The binder covered a surface made mostly of loops, where exposed tyrosine, methionine and leucine side chains lay among small and charged residues. The target was a 3D domain-containing protein from Bacillaceae. All structures and binding effects described here were computed, not measured.

Target sequence: MAKAKEEEKAREIAKAKEEEKAREIAKAKEEERAKEVSKNNIESAKRELTVVATAYTADPSENGTYGGRVLTAMGHDLTANPNMRIIAVDPKVIPLGSKVWVEGYGEAIAGDTGSAIKGNRIDVLMGSKSKAMNWGRQTVKVKIL

Starting binder, an 87-residue minibinder: QRFSPEERQLLLSIVIFFTRSLDRRGDPRAAEIAEYIGRYTDRPEALERLFARLRRFVREEPETYRRFREEYRDYYPDYLFDFFLER

Predicted starting complex, target first:
Amino acid sequence: MAKAKEEEKAREIAKAKEEEKAREIAKAKEEERAKEVSKNNIESAKRELTVVATAYTADPSENGTYGGRVLTAMGHDLTANPNMRIIAVDPKVIPLGSKVWVEGYGEAIAGDTGSAIKGNRIDVLMGSKSKAMNWGRQTVKVKIL
Amino acid sequence: QRFSPEERQLLLSIVIFFTRSLDRRGDPRAAEIAEYIGRYTDRPEALERLFARLRRFVREEPETYRRFREEYRDYYPDYLFDFFLER
């Protein structure tokens, strides 16, 4: 009786470890699939341009608010999602809603605007003021996907 | 569904920019519409109510909408602006 109970407990522990490993493998597989999709999209980009890129944050002192929320020009909730991959653009250059790839930033949505963001100029959303300061001002490639 | 999710996002963008335009002109109704916009982020079904509210504003103030549309004509295709002119 005691031996059979130890064996059952050992099987339960082994099953739990196997399930945890399976979850880790599935997560890794999903991450690898997402990287492959991103690579293919970048390689088939419709248009490429070079821009000056600065950074901004979702801080209400930098942005207007709607019911206490900071929203992009397209209504993305930056208060709830301050690390969202969003850029501010000149819509005459990069249409609002465009999916883009930004060198050094990653895949993003052209979902915002700014009064100083005209021509071949963008602003990348960063989750904190220190990250925005570290980005600084740089010339980068943008691919419209 | 008449519009894609992407097109509906652009319709929301028109509402946001129209509200900003009203606010710059000192129109106190901007605060009312901004409150509706804030509520949308938590309730996807509220979006149709928001669009209906703007459409009513446009019927009541067509010249205000015309000036706004002219200012932002390059931001959106004409058929999205036309949505708010419909009954």

The first trial combined R20I in the binder's first helix with I37T in its second. Both original residues met the target's Tyr66, Arg20 by a hydrogen bond and Ile37 by packing. The pair was predicted to be severely damaging, and no reliable pose emerged. Disturbing both sets of contacts with the tyrosine may have been responsible.

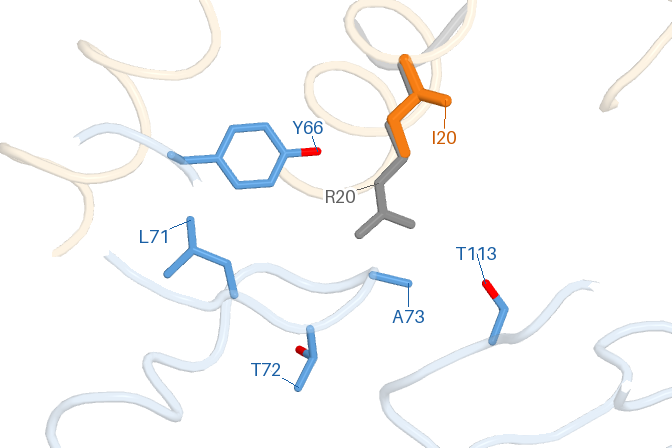
R20I on the earlier pose near target Tyr66, Ala73 and Thr113, with the old side chain gray, the new one orange and target residues blue. Dashes in these pictures mark polar contacts in a single prediction; the text goes by what most predictions agree on, which may be fewer bonds.

Y75E replaced a binder loop tyrosine that rested against the target's Pro91. The modelled interaction got much weaker, leaving the binder's placement uncertain. Aromatic rings stack well on proline, and a charged glutamate probably could not supply that surface.

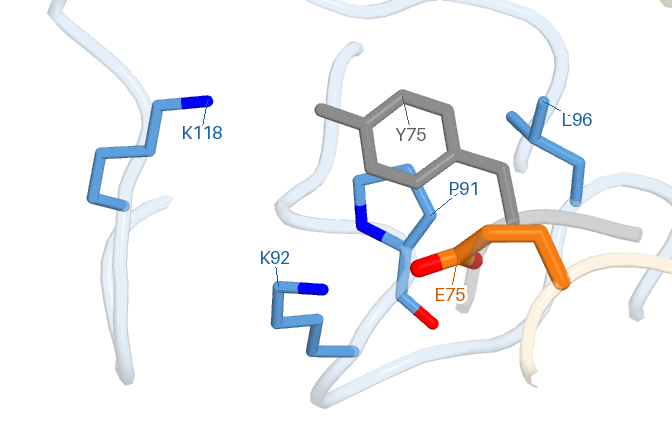
Y75E near target Pro91, Lys92, Leu96 and Lys118.

E6F changed a first-helix glutamate that had no steady target contact. This mutation was predicted to be advantageous and entered the running best. Phe6 lay against the target's Gly97, where the lack of a side chain likely let the ring approach the backbone. Binder Ile16 also gained packing against target Ala73, while binder Leu10 loosened from target Leu96.

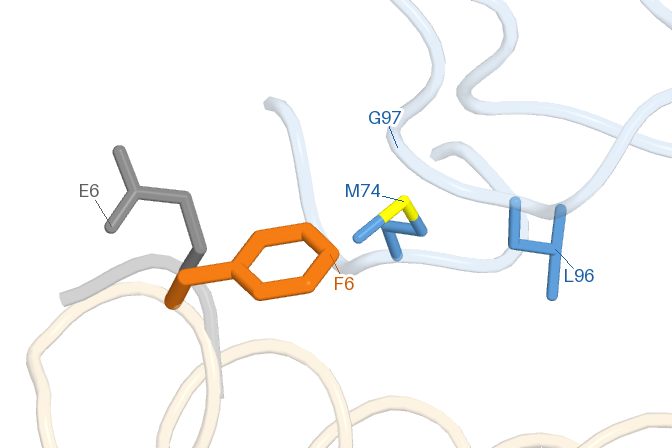
E6F near target Met74, Leu96 and Gly97.

Next, D74G removed a binder loop side chain that leaned on the target's Lys92. The result was a predicted gain, and the mutation was kept. Gly74 only grazed the target, but binder Arg20 now packed against Ala73, formed a salt bridge with Asp112 and hydrogen-bonded to the Thr113 backbone. Although a few other contacts lapsed, a more flexible loop may have let the helix settle better.

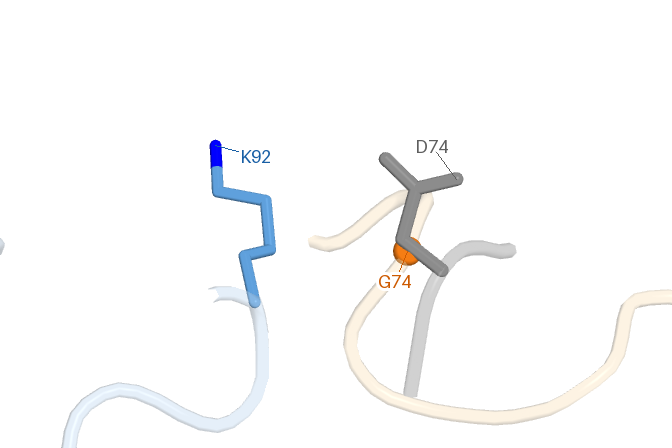
D74G beside target Lys92.

A34D and E35D came together in the second helix, where Ala34 packed against the target's Tyr66 and Glu35 had no lasting contact. They were computed to be highly unfavorable, with no dependable pose. Burying a charge against the ring could explain this, as could aspartate's poor helix-forming tendency.

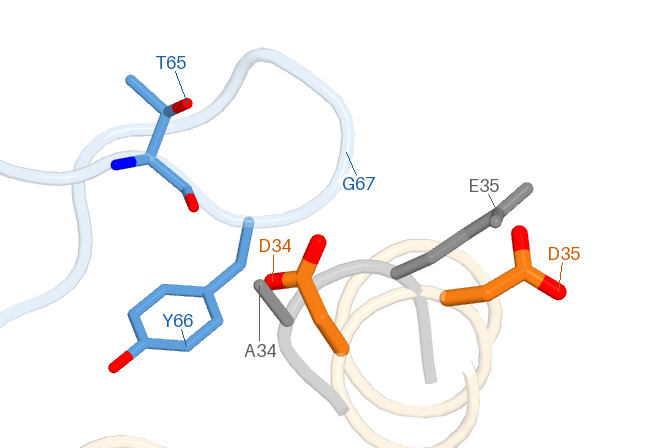
A34D and E35D near target Thr65, Tyr66 and Gly67.

R73V and G74F altered neighboring binder loop residues that brushed the target's Lys92 and, for Gly74, Pro91. A large predicted loss followed. Val73 made no steady contact, and Phe74 reached the target's Pro95 in a shifted pose that cost the first helix contacts with Gly97, Met74 and Ala73. The added bulk may have displaced the binder, though neither mutation was tested alone.

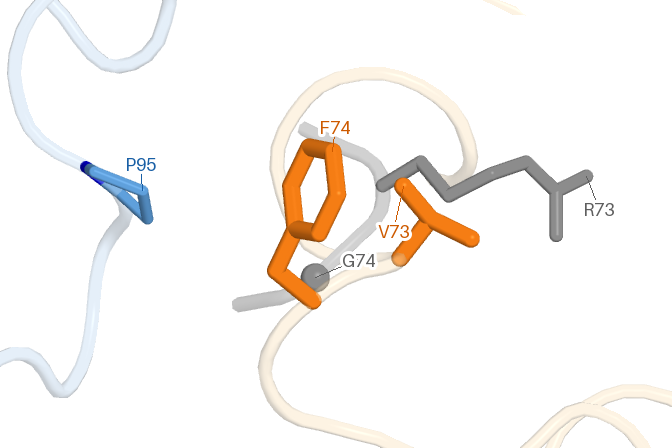
G74F and R73V with target Pro95, the old binder laid onto the new pose.

R24K exchanged a first-helix arginine that just reached the target's Ser115. It was predicted to be tolerated, without displacing the running best. Lys24 hydrogen-bonded to the serine, but an exposed bond that competes with water probably adds little.

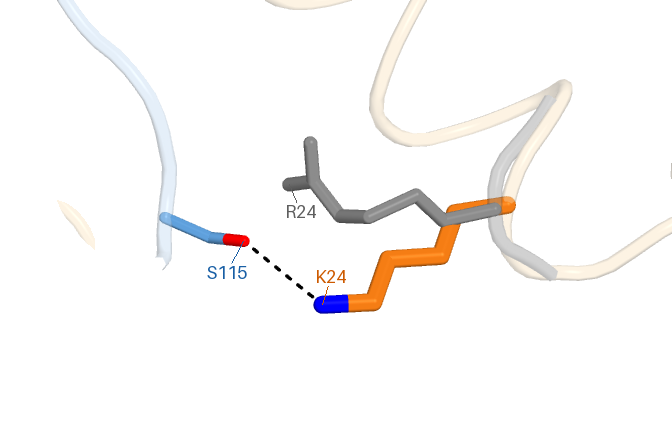
R24K beside target Ser115.

The next trial paired G38N with R73K. Gly38, in the second helix, lay just within reach of the target's Tyr66, Gly67 and Arg69, while binder Arg73 skimmed Lys92. The modelled interaction weakened sharply, and no pose could be trusted. Crowding by Asn38 seemed a likelier cause than the conservative lysine, but the two were not separated.

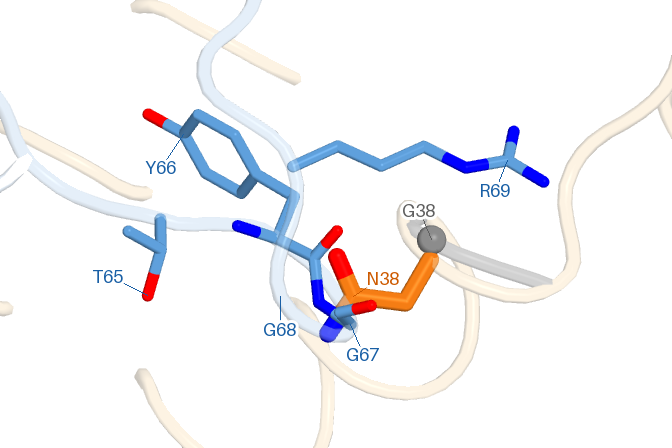
G38N on the earlier pose, near the target loop from Thr65 to Arg69.

Y76H replaced the binder loop tyrosine that packed against the target's Leu96. It was predicted to be very damaging. The new histidine found no steady partner, and the binder shifted, again losing first-helix contacts with Gly97, Met74 and Ala73. The smaller, more polar ring apparently could not hold the loop against the leucine.

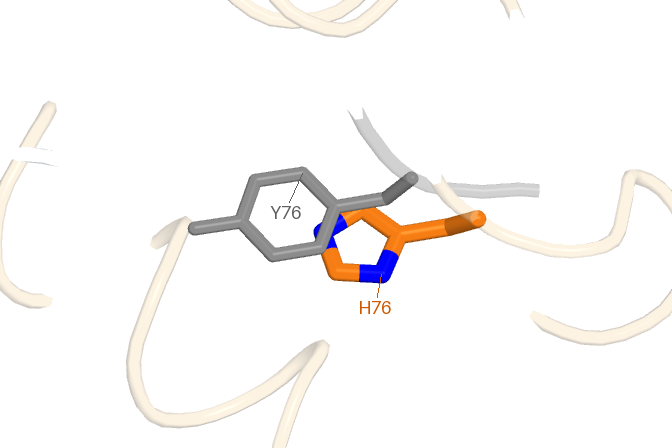
Y76H with the old binder laid onto the new pose and no target residue close enough to draw.

F17I and D23R both fell in the first helix, where Phe17 packed against the target's Thr113 and Asp23 had no consistent contact. The modelled interaction got stronger, and both mutations joined the running best. Ile17 touched target Ala73 as well as Thr113, Arg23 hydrogen-bonded to the Thr65 backbone, and Arg20 added a bond to the Thr113 side chain. The compact isoleucine may have fitted these small residues better, though the credit could not be divided here.

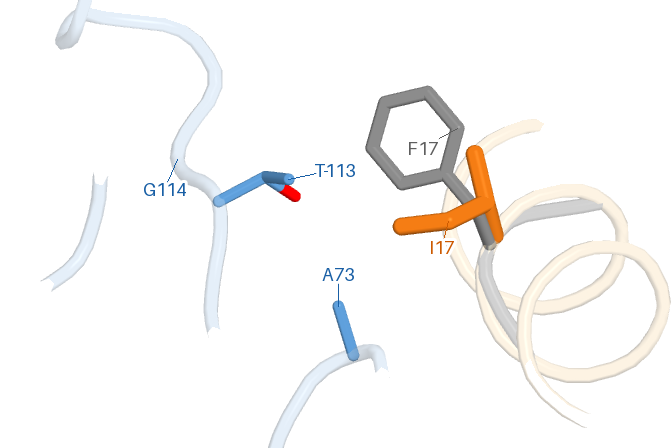
F17I near target Ala73, Thr113 and Gly114.

L10K and I16K put two lysines into the same helix. Leu10 had lightly touched the target's Met74 and Leu96, and Ile16 had packed against Tyr66 and Ala73. The combination was computed to be strongly unfavorable and gave no credible pose. Placing charges against these largely nonpolar surfaces probably carried a high desolvation cost.

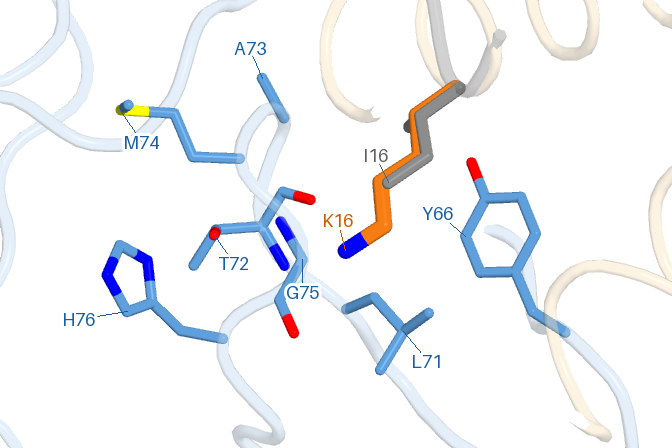
I16K on the earlier pose, near target Tyr66 and the stretch from Leu71 to His76.

R20K changed a well-connected binder residue. Arg20 hydrogen-bonded to the target's Tyr66, Thr113 and Leu71 backbone, packed against Ala73 and formed a salt bridge with Asp112. Predicted binding was essentially unchanged, and the arginine stayed. Lys20 only brushed Tyr66 and Thr113, so the contacts did not explain why the exchange cost so little.

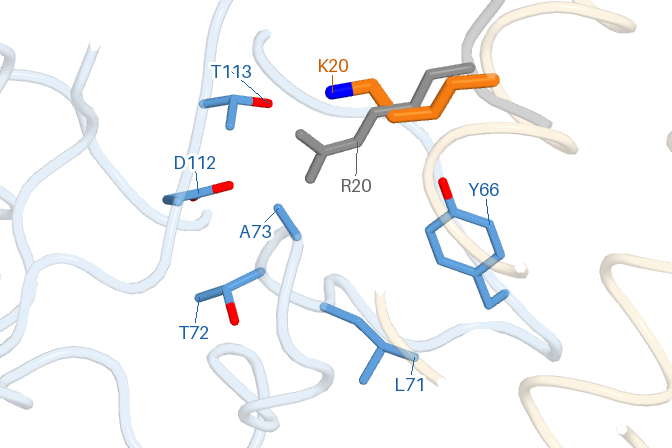
R20K near target Tyr66, Ala73, Asp112 and Thr113.

F6Y added a hydroxyl to the binder ring lying on the target's Gly97. The mutation was computed to be neutral and was not kept. Tyr6 hydrogen-bonded to the backbone of target Leu96, perhaps trading packing for a polar contact of similar value.

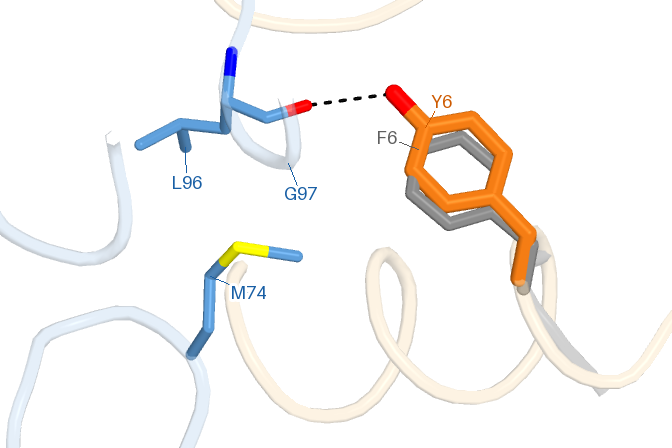
F6Y near target Met74, Leu96 and Gly97.

R39Q removed a second-helix charge that was only marginally in contact with the target's Arg69. There was neither a predicted gain nor a loss, so the running best stood. Gln39 remained equally peripheral, and the salt bridge from binder Asp42 to Arg69 disappeared, suggesting that this bridge contributed little.

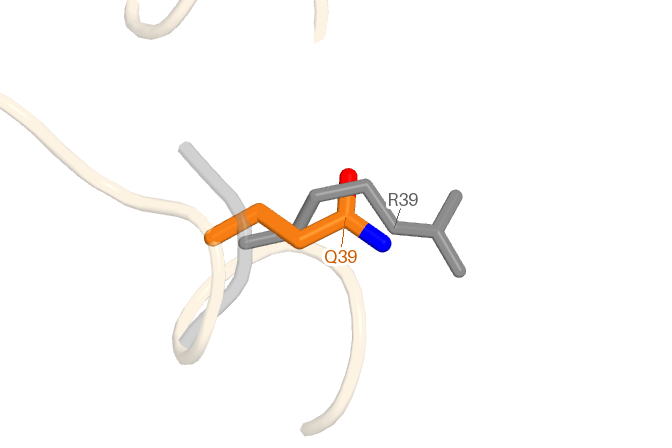
R39Q, with no target residue near enough to be shown.

R23E reversed the charge of the binder residue bonded to the target's Thr65 backbone. It was predicted to be tolerated but was not carried forward. Glu23 merely grazed target Tyr66, and Arg20 lost its packing on Ala73 and its bonds to Thr113. This indifference suggested that the earlier paired gain owed more to Ile17 than to Arg23.

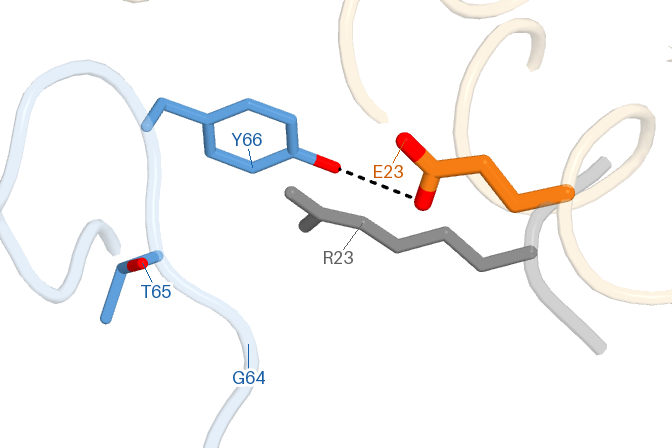
R23E near target Gly64, Thr65 and Tyr66.

Q9T shortened a first-helix residue that packed against the target's Met74 and hydrogen-bonded to its backbone. The modelled interaction stayed about as strong, and Gln9 was retained. Thr9 kept the packing without the bond, while binder Ser13 stopped packing against the methionine. Nonpolar contact may therefore have been enough at position 9.

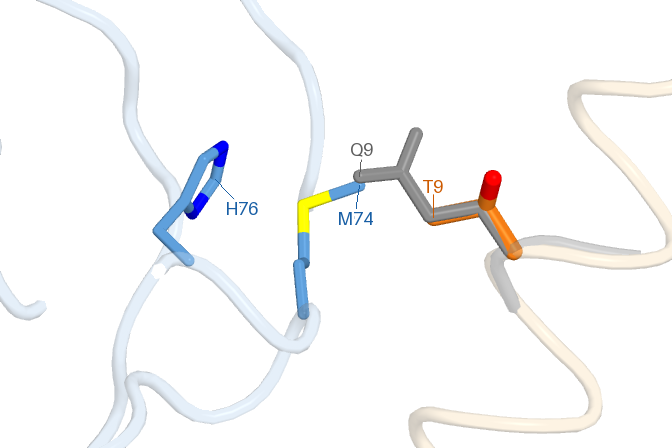
Q9T near target Met74 and His76.

The best design overall carried E6F, F17I, D23R and D74G. It had a confidently modelled interface and was predicted to bind far better than the starting design.

Final sequence: QRFSPFERQLLLSIVIIFTRSLRRRGDPRAAEIAEYIGRYTDRPEALERLFARLRRFVREEPETYRRFREEYRGYYPDYLFDFFLER

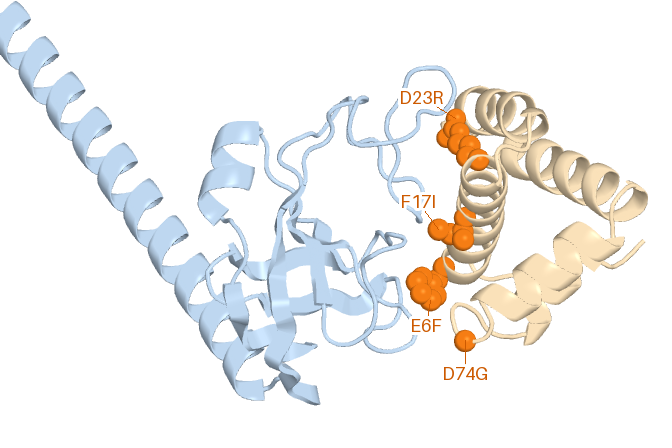
The final complex, with the target pale blue, the binder pale orange and side chains that differ from the start as orange spheres.

For this target, the predictions favored a binder with an aromatic ring at position 6 near target Gly97, and tyrosines at 75 and 76 against target Pro91 and Leu96. They also favored glycine over aspartate at binder position 74. With less certainty, because the evidence came from paired mutations, they favored nonpolar Ile16, Ala34 and Ile37 around target Tyr66, a small Gly38 nearby, and Ile17 against target Ala73 and Thr113. Arginine or lysine served at binder position 20, while positions 9, 23, 24 and 39 accepted the alternatives tried. The changes to avoid, by these predictions, were charges on the nonpolar contact face, bulk where the binder approached the target closely, and smaller polar replacements for the two loop tyrosines.